The target is the 15 kDa excretory/secretory protein of Haemonchus.

Target sequence: MFFAFAVLLIALATREAYGESQLNTKFILGSGNQVMFENINKEYNTHLKWDDDLAAKAMVEAVRPHYRLLWNTGDYFTIRNDKLFTKRYVGPLEEKVRLVLLNPFKKYADKLRQLPEGTTYGCNGFFDTDTMPNDNYLYVACVYNIPN

Starting nanobody, numbered sequentially along the chain: QVQLVESGGGLVQAGDSLRLSCAASGRTSNVIFQGWFRQALGKEREFVAVILWNGPSGYYTDSVKGRFTISRDNAKNTVYLQMNSLKPEDTAVYYCARLVREPDEEGNVPRPSAYWGQGTQVTVSS

Structure prediction before any mutation:
Amino acid sequence: MFFAFAVLLIALATREAYGESQLNTKFILGSGNQVMFENINKEYNTHLKWDDDLAAKAMVEAVRPHYRLLWNTGDYFTIRNDKLFTKRYVGPLEEKVRLVLLNPFKKYADKLRQLPEGTTYGCNGFFDTDTMPNDNYLYVACVYNIPN
Amino acid sequence: QVQLVESGGGLVQAGDSLRLSCAASGRTSNVIFQGWFRQALGKEREFVAVILWNGPSGYYTDSVKGRFTISRDNAKNTVYLQMNSLKPEDTAVYYCARLVREPDEEGNVPRPSAYWGQGTQVTVSS
């Protein structure tokens, strides 16, 4: 049972946990989350350099239809994944992004660690909080341009 | 059902401008983005420019930044691509696309779906 004060604190915490404070919306993670993606990638390779154009490509790659390869965004190494979260799963956006990337980053961990100096990259995502009544859907992709 | 019709393509000289239009009919809900892709002869279709369903800004591939501008007129349900300072390398069939995420009758939405127009040819001679 919550007092009015406790209800307010829970509402504020829920709002902060969803970043843009848009509980029933769709949004792009965008450049506002660059530092989050940099921190995640630095756990594997500290030589990677962020590139805003690759982040824009990553947005398109994050939502690419899985079985419909209808376009090419270039000759890049790409990691992408998506995950459902029940709406009762309360937590910060970075935790959700890390969960989406967990398995593909484990799969490609050695490749990520071996990316050469001069590699540029960008990451992005799309968070859908209003298409499904009980679930949110988070798409994430990272696109790496490996120098020749 | 969504139908997309491109117009505004043609033959122009390097340095010229063109404006492509993409008129959409049908449902507009659950749109992720609308945008333009292009396919040059012998190449795979590539991303050119996209605009989010709720965003004011467009996202562009490197080769068109500063020259192309994507915009949307919601009253006409139309997306535009203003192409300035055209180069021979811009020669391609330009496709309008709308990416949507819709639940099926069972409530599953596993991946987004794309709707494509038929394409409009842009040819830039030197």

All the structures and binding changes here are a computer model's predictions, not measurements.

Problem: What does arginine do in place of the binder's Val109, a CDR3 residue that rests against target Thr131 and Met132?

Solution: Predicted binding is about the same, so the starting design remains the parent sequence. The arginine finds no steady partner. Binder Pro110 gains contact with target Met132 and Tyr137, perhaps offsetting Arg111's lost salt bridge to target Asp82.

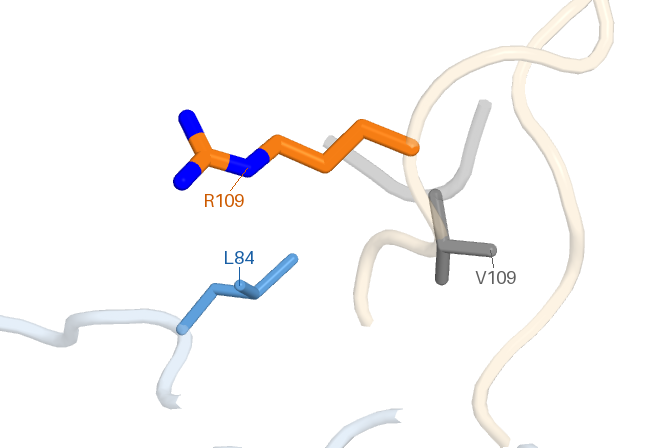
Arginine in place of Val109 near target Leu84, with the old binder laid onto the new pose (old side chain gray, new orange, target blue). In every panel, a dashed line is a polar contact in that particular model; some don't hold up in repeat predictions, and the text doesn't count them.

Problem: How does CDR1 take serine in place of Thr28 and glutamate in place of Val31? Thr28 has no steady contact, and Val31 only grazes target Lys26.

Solution: The pair is predicted to improve binding and enters the parent sequence. Neither new side chain holds on to the target, and although binder Lys65 now leans on target Asp53, the contacts don't explain the gain.

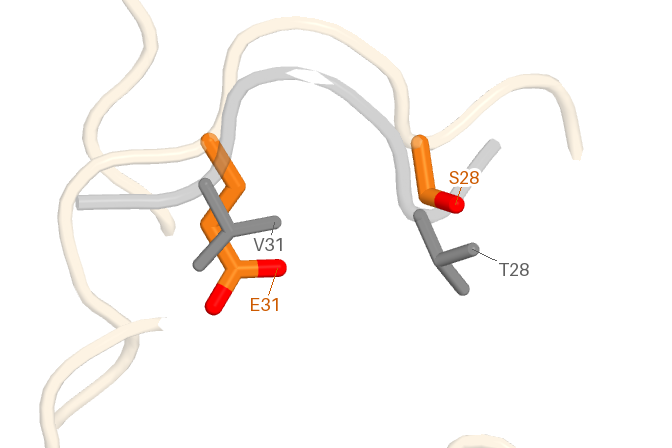
Serine in place of Thr28 and glutamate in place of Val31, with no target residue close enough to draw.

Problem: What follows from threonine in place of Arg101 and valine in place of Asp104 in CDR3? Arg101 forms a salt bridge with target Asp128, lies against Tyr137 and hydrogen-bonds to Tyr139. Asp104 has no regular partner.

Solution: This is expected to be a stronger binder, and both swaps are kept. Thr101 hydrogen-bonds to target Asp128 and Thr131 and touches Lys26, while Val104 brushes Met132. A short polar side chain may fit better here, but the two swaps cannot be credited separately.

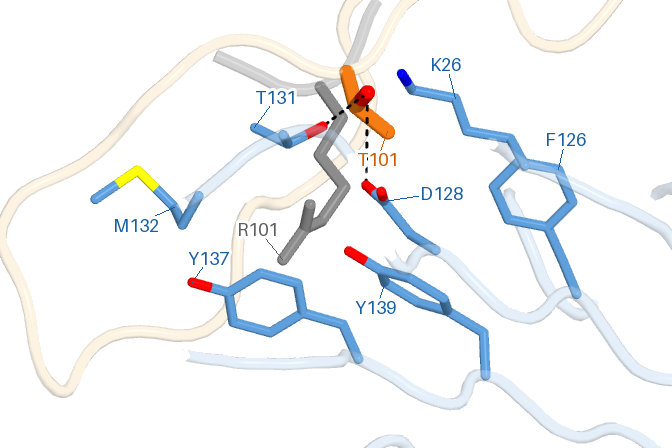
Threonine in place of Arg101, with target Lys26, Asp128, Thr131 and Tyr139.

Problem: CDR3's Pro112 sits against target Val63. What happens with tyrosine in its place?

Solution: The swap is predicted to impair binding severely and is dropped. No reliable pose emerges. Proline's compact ring probably both shapes the loop and fits a space too tight for tyrosine.

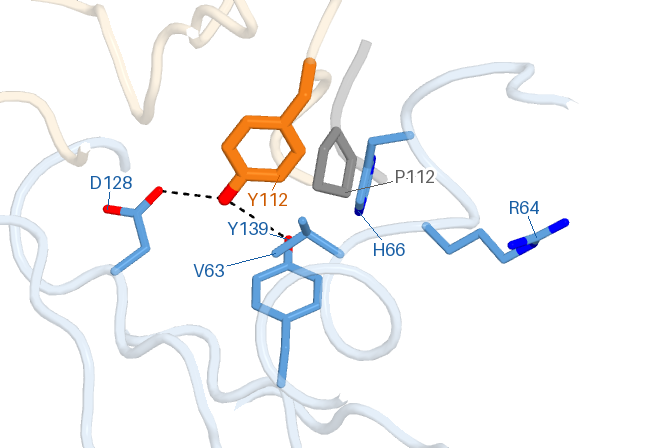
Tyrosine in place of Pro112, with target Val63, Arg64, His66 and Tyr139.

Problem: What about threonine in place of Phe33 in CDR1 and lysine in place of Tyr59 in CDR2? Phe33 covers target Met59 and Val63, and Tyr59 meets Ala56.

Solution: A far weaker binder is expected, and the parent sequence stands. The model cannot place this variant with confidence. Removing two aromatic rings likely strips nonpolar cover from the target helix, though either swap could be responsible.

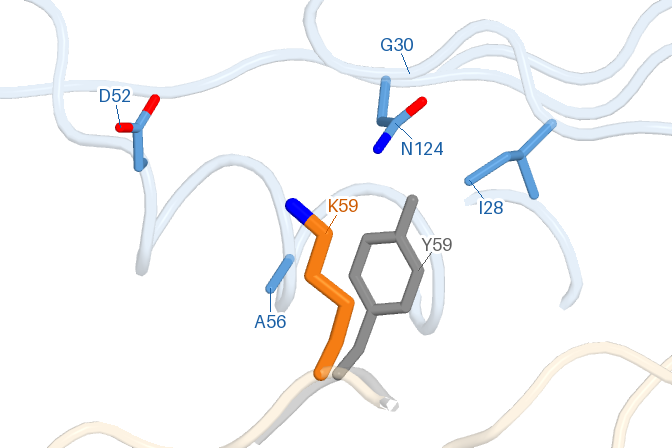
Lysine in place of Tyr59, laid onto the earlier pose, with target Ile28, Asp52 and Ala56.

Problem: Ser113 in CDR3 just skims target Pro65. How does arginine fare in its place?

Solution: Predicted binding hardly moves, and serine stays. The arginine lands near the like-charged target Arg68, and some hydrogen bonds elsewhere disappear, apparently at little cost.

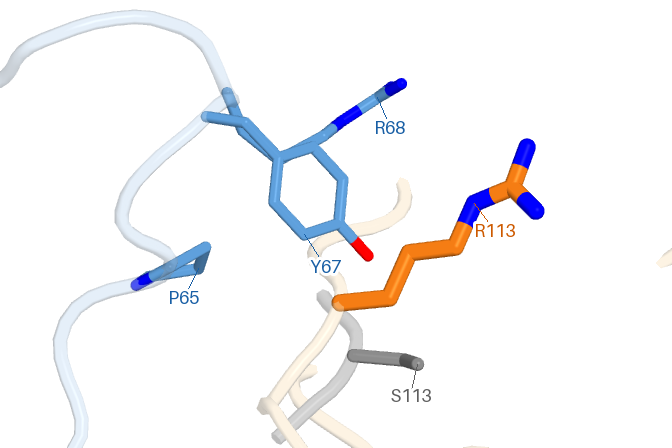
Arginine in place of Ser113, with target Pro65, Tyr67 and Arg68.

Problem: And what of tyrosine in place of the same Ser113, beside target Pro65?

Solution: Again no real change is predicted, and the swap is left out. The ring touches Pro65 as lightly as serine does, suggesting a roomy position at the rim of the interface.

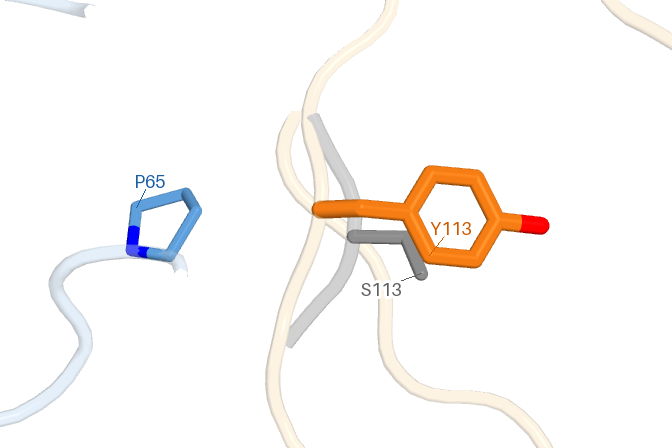
Tyrosine in place of Ser113, with target Pro65.

Problem: What does tyrosine do in place of Asn108, a CDR3 residue in faint contact with target Leu84 and Tyr137?

Solution: The variant is expected to bind about as well as the parent sequence, which is retained. The same faint contacts persist, so the larger ring seems to bury little extra surface.

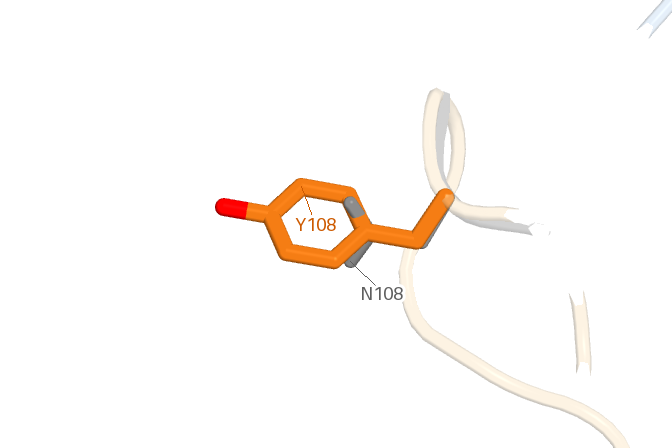
Tyrosine in place of Asn108, with no target residue close enough to draw.

Problem: This round puts glutamine in place of Ile32 in CDR1 and tyrosine in place of Arg111 in CDR3. Ile32 nestles against target Val63 and Phe126, while Arg111 touches Pro65 and His66 near the positive Arg80. What results?

Solution: Together they are predicted to impair binding, and neither is kept. Tyr111 hydrogen-bonds to target Asp82, but Gln32 trades Val63 for Lys26, and binder Thr101 loses its bond to target Thr131. A polar amide on a greasy patch is a plausible cause, though it is not tested alone.

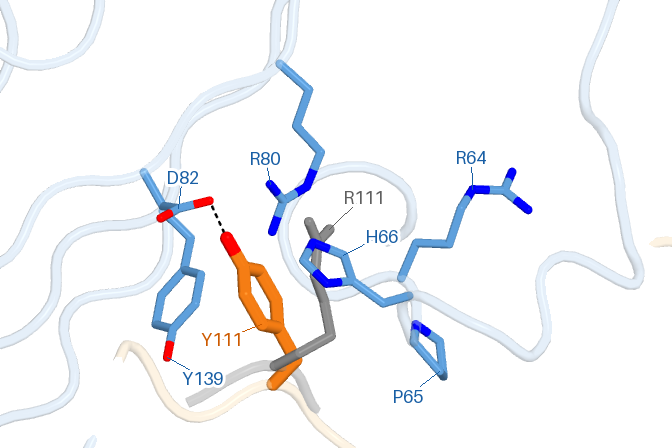
Tyrosine in place of Arg111, with target Pro65, His66, Arg80 and Asp82.

Problem: How does isoleucine do in place of Pro103, which rests on target Thr131 from CDR3?

Solution: The prediction is for a weaker binder, so proline remains. Isoleucine still reaches Thr131, but contacts shift elsewhere, and hydrogen bonds to target Lys26 and Lys57 vanish. Proline may matter mainly for holding the loop's shape.

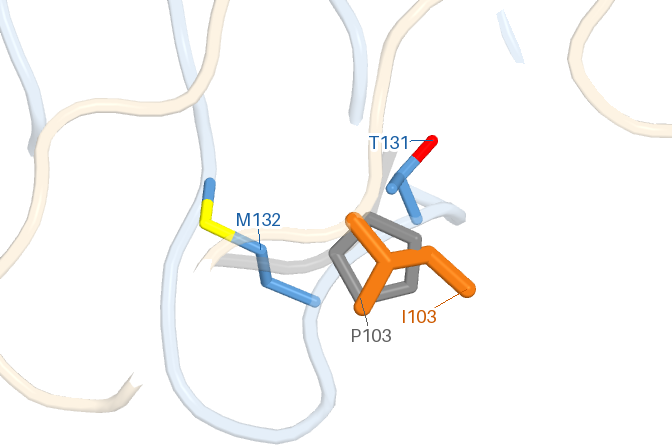
Isoleucine in place of Pro103, with target Thr131 and Met132.

Problem: Ser29 in CDR1 makes only glancing contact with target Lys26. What happens with glycine in its place?

Solution: Binding is predicted to improve, and glycine joins the parent sequence. It makes no steady contact itself, but its neighbor Asn30 now hydrogen-bonds to target Lys26 and Asp128, while binder Trp53 loses its bond to the Lys26 backbone. Glycine's flexibility may let the loop settle closer.

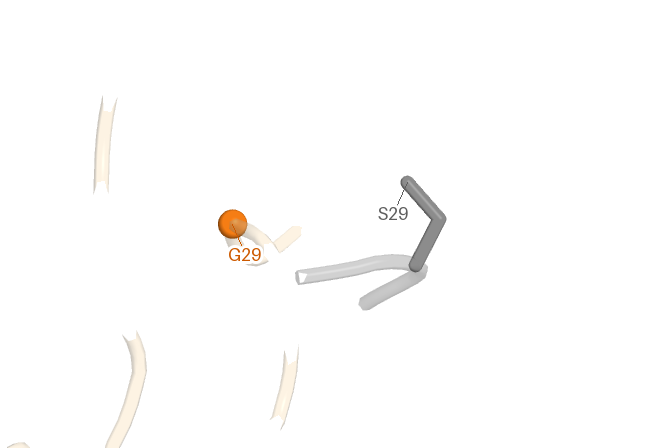
Glycine in place of Ser29, with the old binder laid onto the new pose and no target residue close enough to draw.

Problem: What comes of aspartate in place of Glu31 with proline in place of Ser113? The binder's Glu31 has a backbone hydrogen bond to target Lys26, and Ser113 still skims Pro65.

Solution: The pair is predicted to impair binding sharply and is discarded. No dependable pose is found. Position 113 tolerates large side chains, so proline's constraint on the backbone is a suspect, but the shorter acid may also contribute.

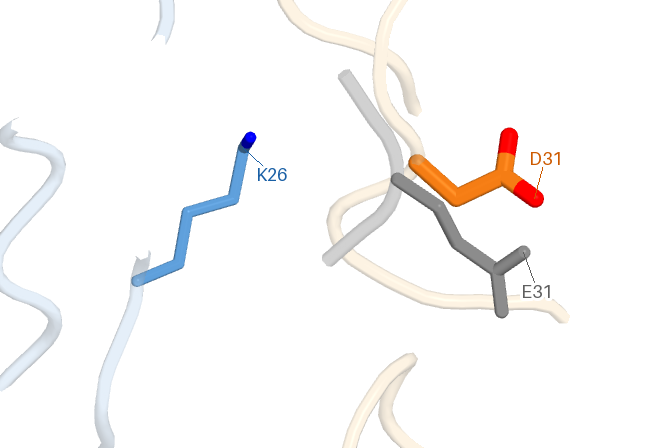
Aspartate in place of Glu31, with target Lys26.

Problem: How does CDR3 respond to valine in place of Leu99 and tyrosine in place of Gly107? Leu99 presses on target Val63, Pro65 and Trp71, and Gly107 lightly touches Leu84 and Asp135.

Solution: This is expected to be a much weaker binder, leaving the parent sequence unchanged. Val99 scarcely reaches Val63 and Pro65, Tyr107 finds no partner, and binder Val109 slips off target Asp82 and Leu84. Lost bulk at 99, lost flexibility at 107, or both could explain it.

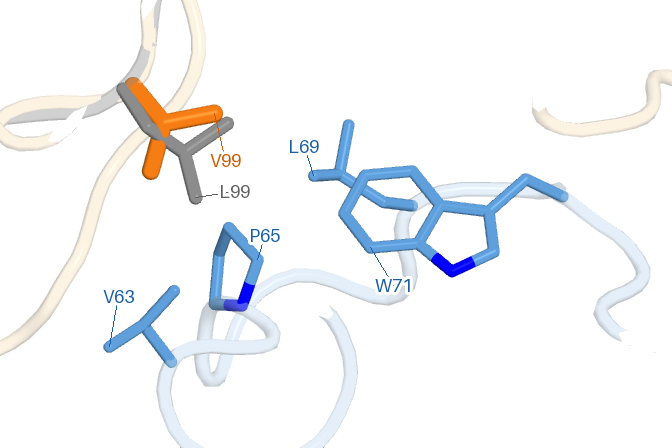
Valine in place of Leu99, with target Val63, Pro65, Leu69 and Trp71.

Problem: What about phenylalanine in place of that Leu99, together with arginine in place of Val109? In the current parent sequence, Val109 lies against target Asp82, Leu84, Tyr137 and Tyr139.

Solution: A stronger binder is expected, and both swaps carry forward. Phe99 covers target Val63 and Pro65, though not Trp71. Arg109 forms a salt bridge with Asp82, hydrogen-bonds to its backbone and leans on Tyr137. The same arginine makes no predicted difference in the first round, so any benefit probably depends on the surrounding sequence.

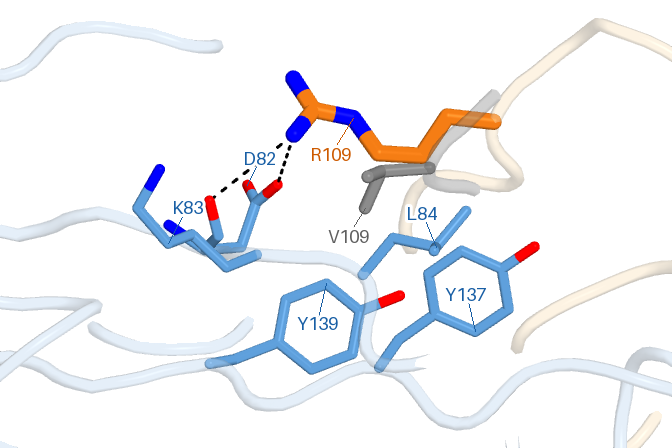
Arginine in place of Val109, with target Asp82, Leu84, Tyr137 and Tyr139.

Problem: What happens with tyrosine in place of both Phe33 and CDR2's Trp53? Phe33 sits on target Met59, Val60 and Val63, while Trp53 spans Lys26, Phe27, Ile28 and Phe126.

Solution: The swaps are predicted to impair binding greatly, and neither is adopted. The tyrosines hydrogen-bond to the target backbone at Val60 and Lys26, but contact with Met59 and Phe27 is lost, and binder Phe99 leaves Val63. The new bonds apparently cannot repay the disturbed nonpolar packing.

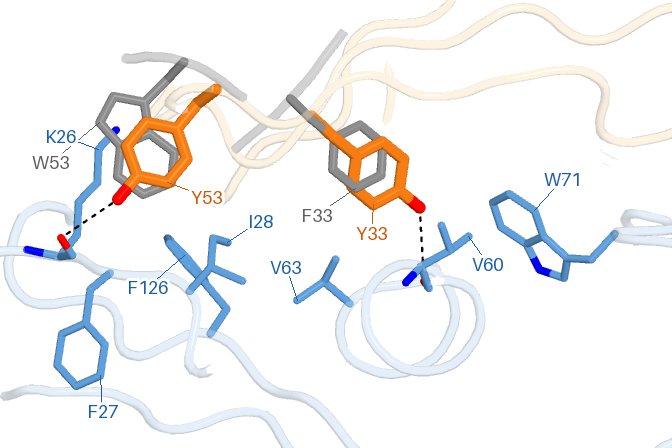
Tyrosines in place of Phe33 and Trp53, with target Lys26, Phe27, Val60, Val63 and Phe126.

The best design comes from round fourteen and carries Ser28, Gly29, Glu31, Phe99, Thr101, Val104 and Arg109. It is expected to be a far stronger binder than the start, with a confidently modelled interface.

Final sequence: QVQLVESGGGLVQAGDSLRLSCAASGRSGNEIFQGWFRQALGKEREFVAVILWNGPSGYYTDSVKGRFTISRDNAKNTVYLQMNSLKPEDTAVYYCARFVTEPVEEGNRPRPSAYWGQGTQVTVSS

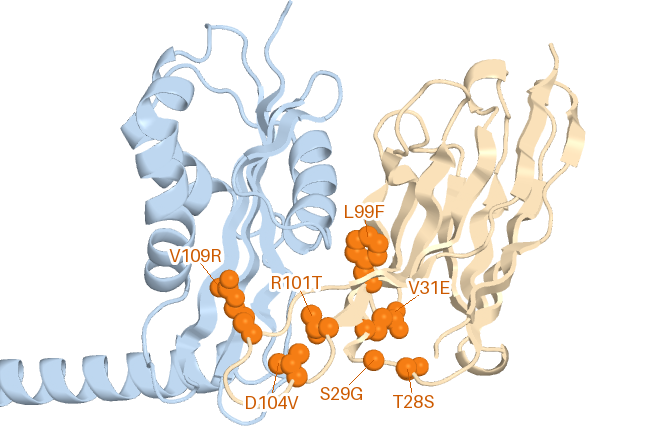
The final complex, with the target pale blue, the binder pale orange and the changed side chains as orange spheres.

For this target, the predictions favor broad nonpolar cover over Met59, Val60, Val63 and Pro65, supplied by the binder's Ile32, Phe33, Phe99 and Pro112. Beside them, binder Trp53 lays a large ring across target Lys26 to Ile28 and Phe126, and Tyr59 covers target Ala56.

Around that core, they favor short hydrogen-bonding side chains at binder positions 30 and 101, facing target Asp128 and Thr131, with a flexible glycine at 29. Positive charges meet the target's acids: binder Arg109 and Arg111 at Asp82, and Lys65 at Asp53.

The predictions argue against replacing the binder's Pro103 or Pro112. With less certainty, since those swaps come in pairs, they also disfavor smaller or more polar residues in the core and proline at 113. Extra bulk at binder positions 108 and 113 brings no predicted gain.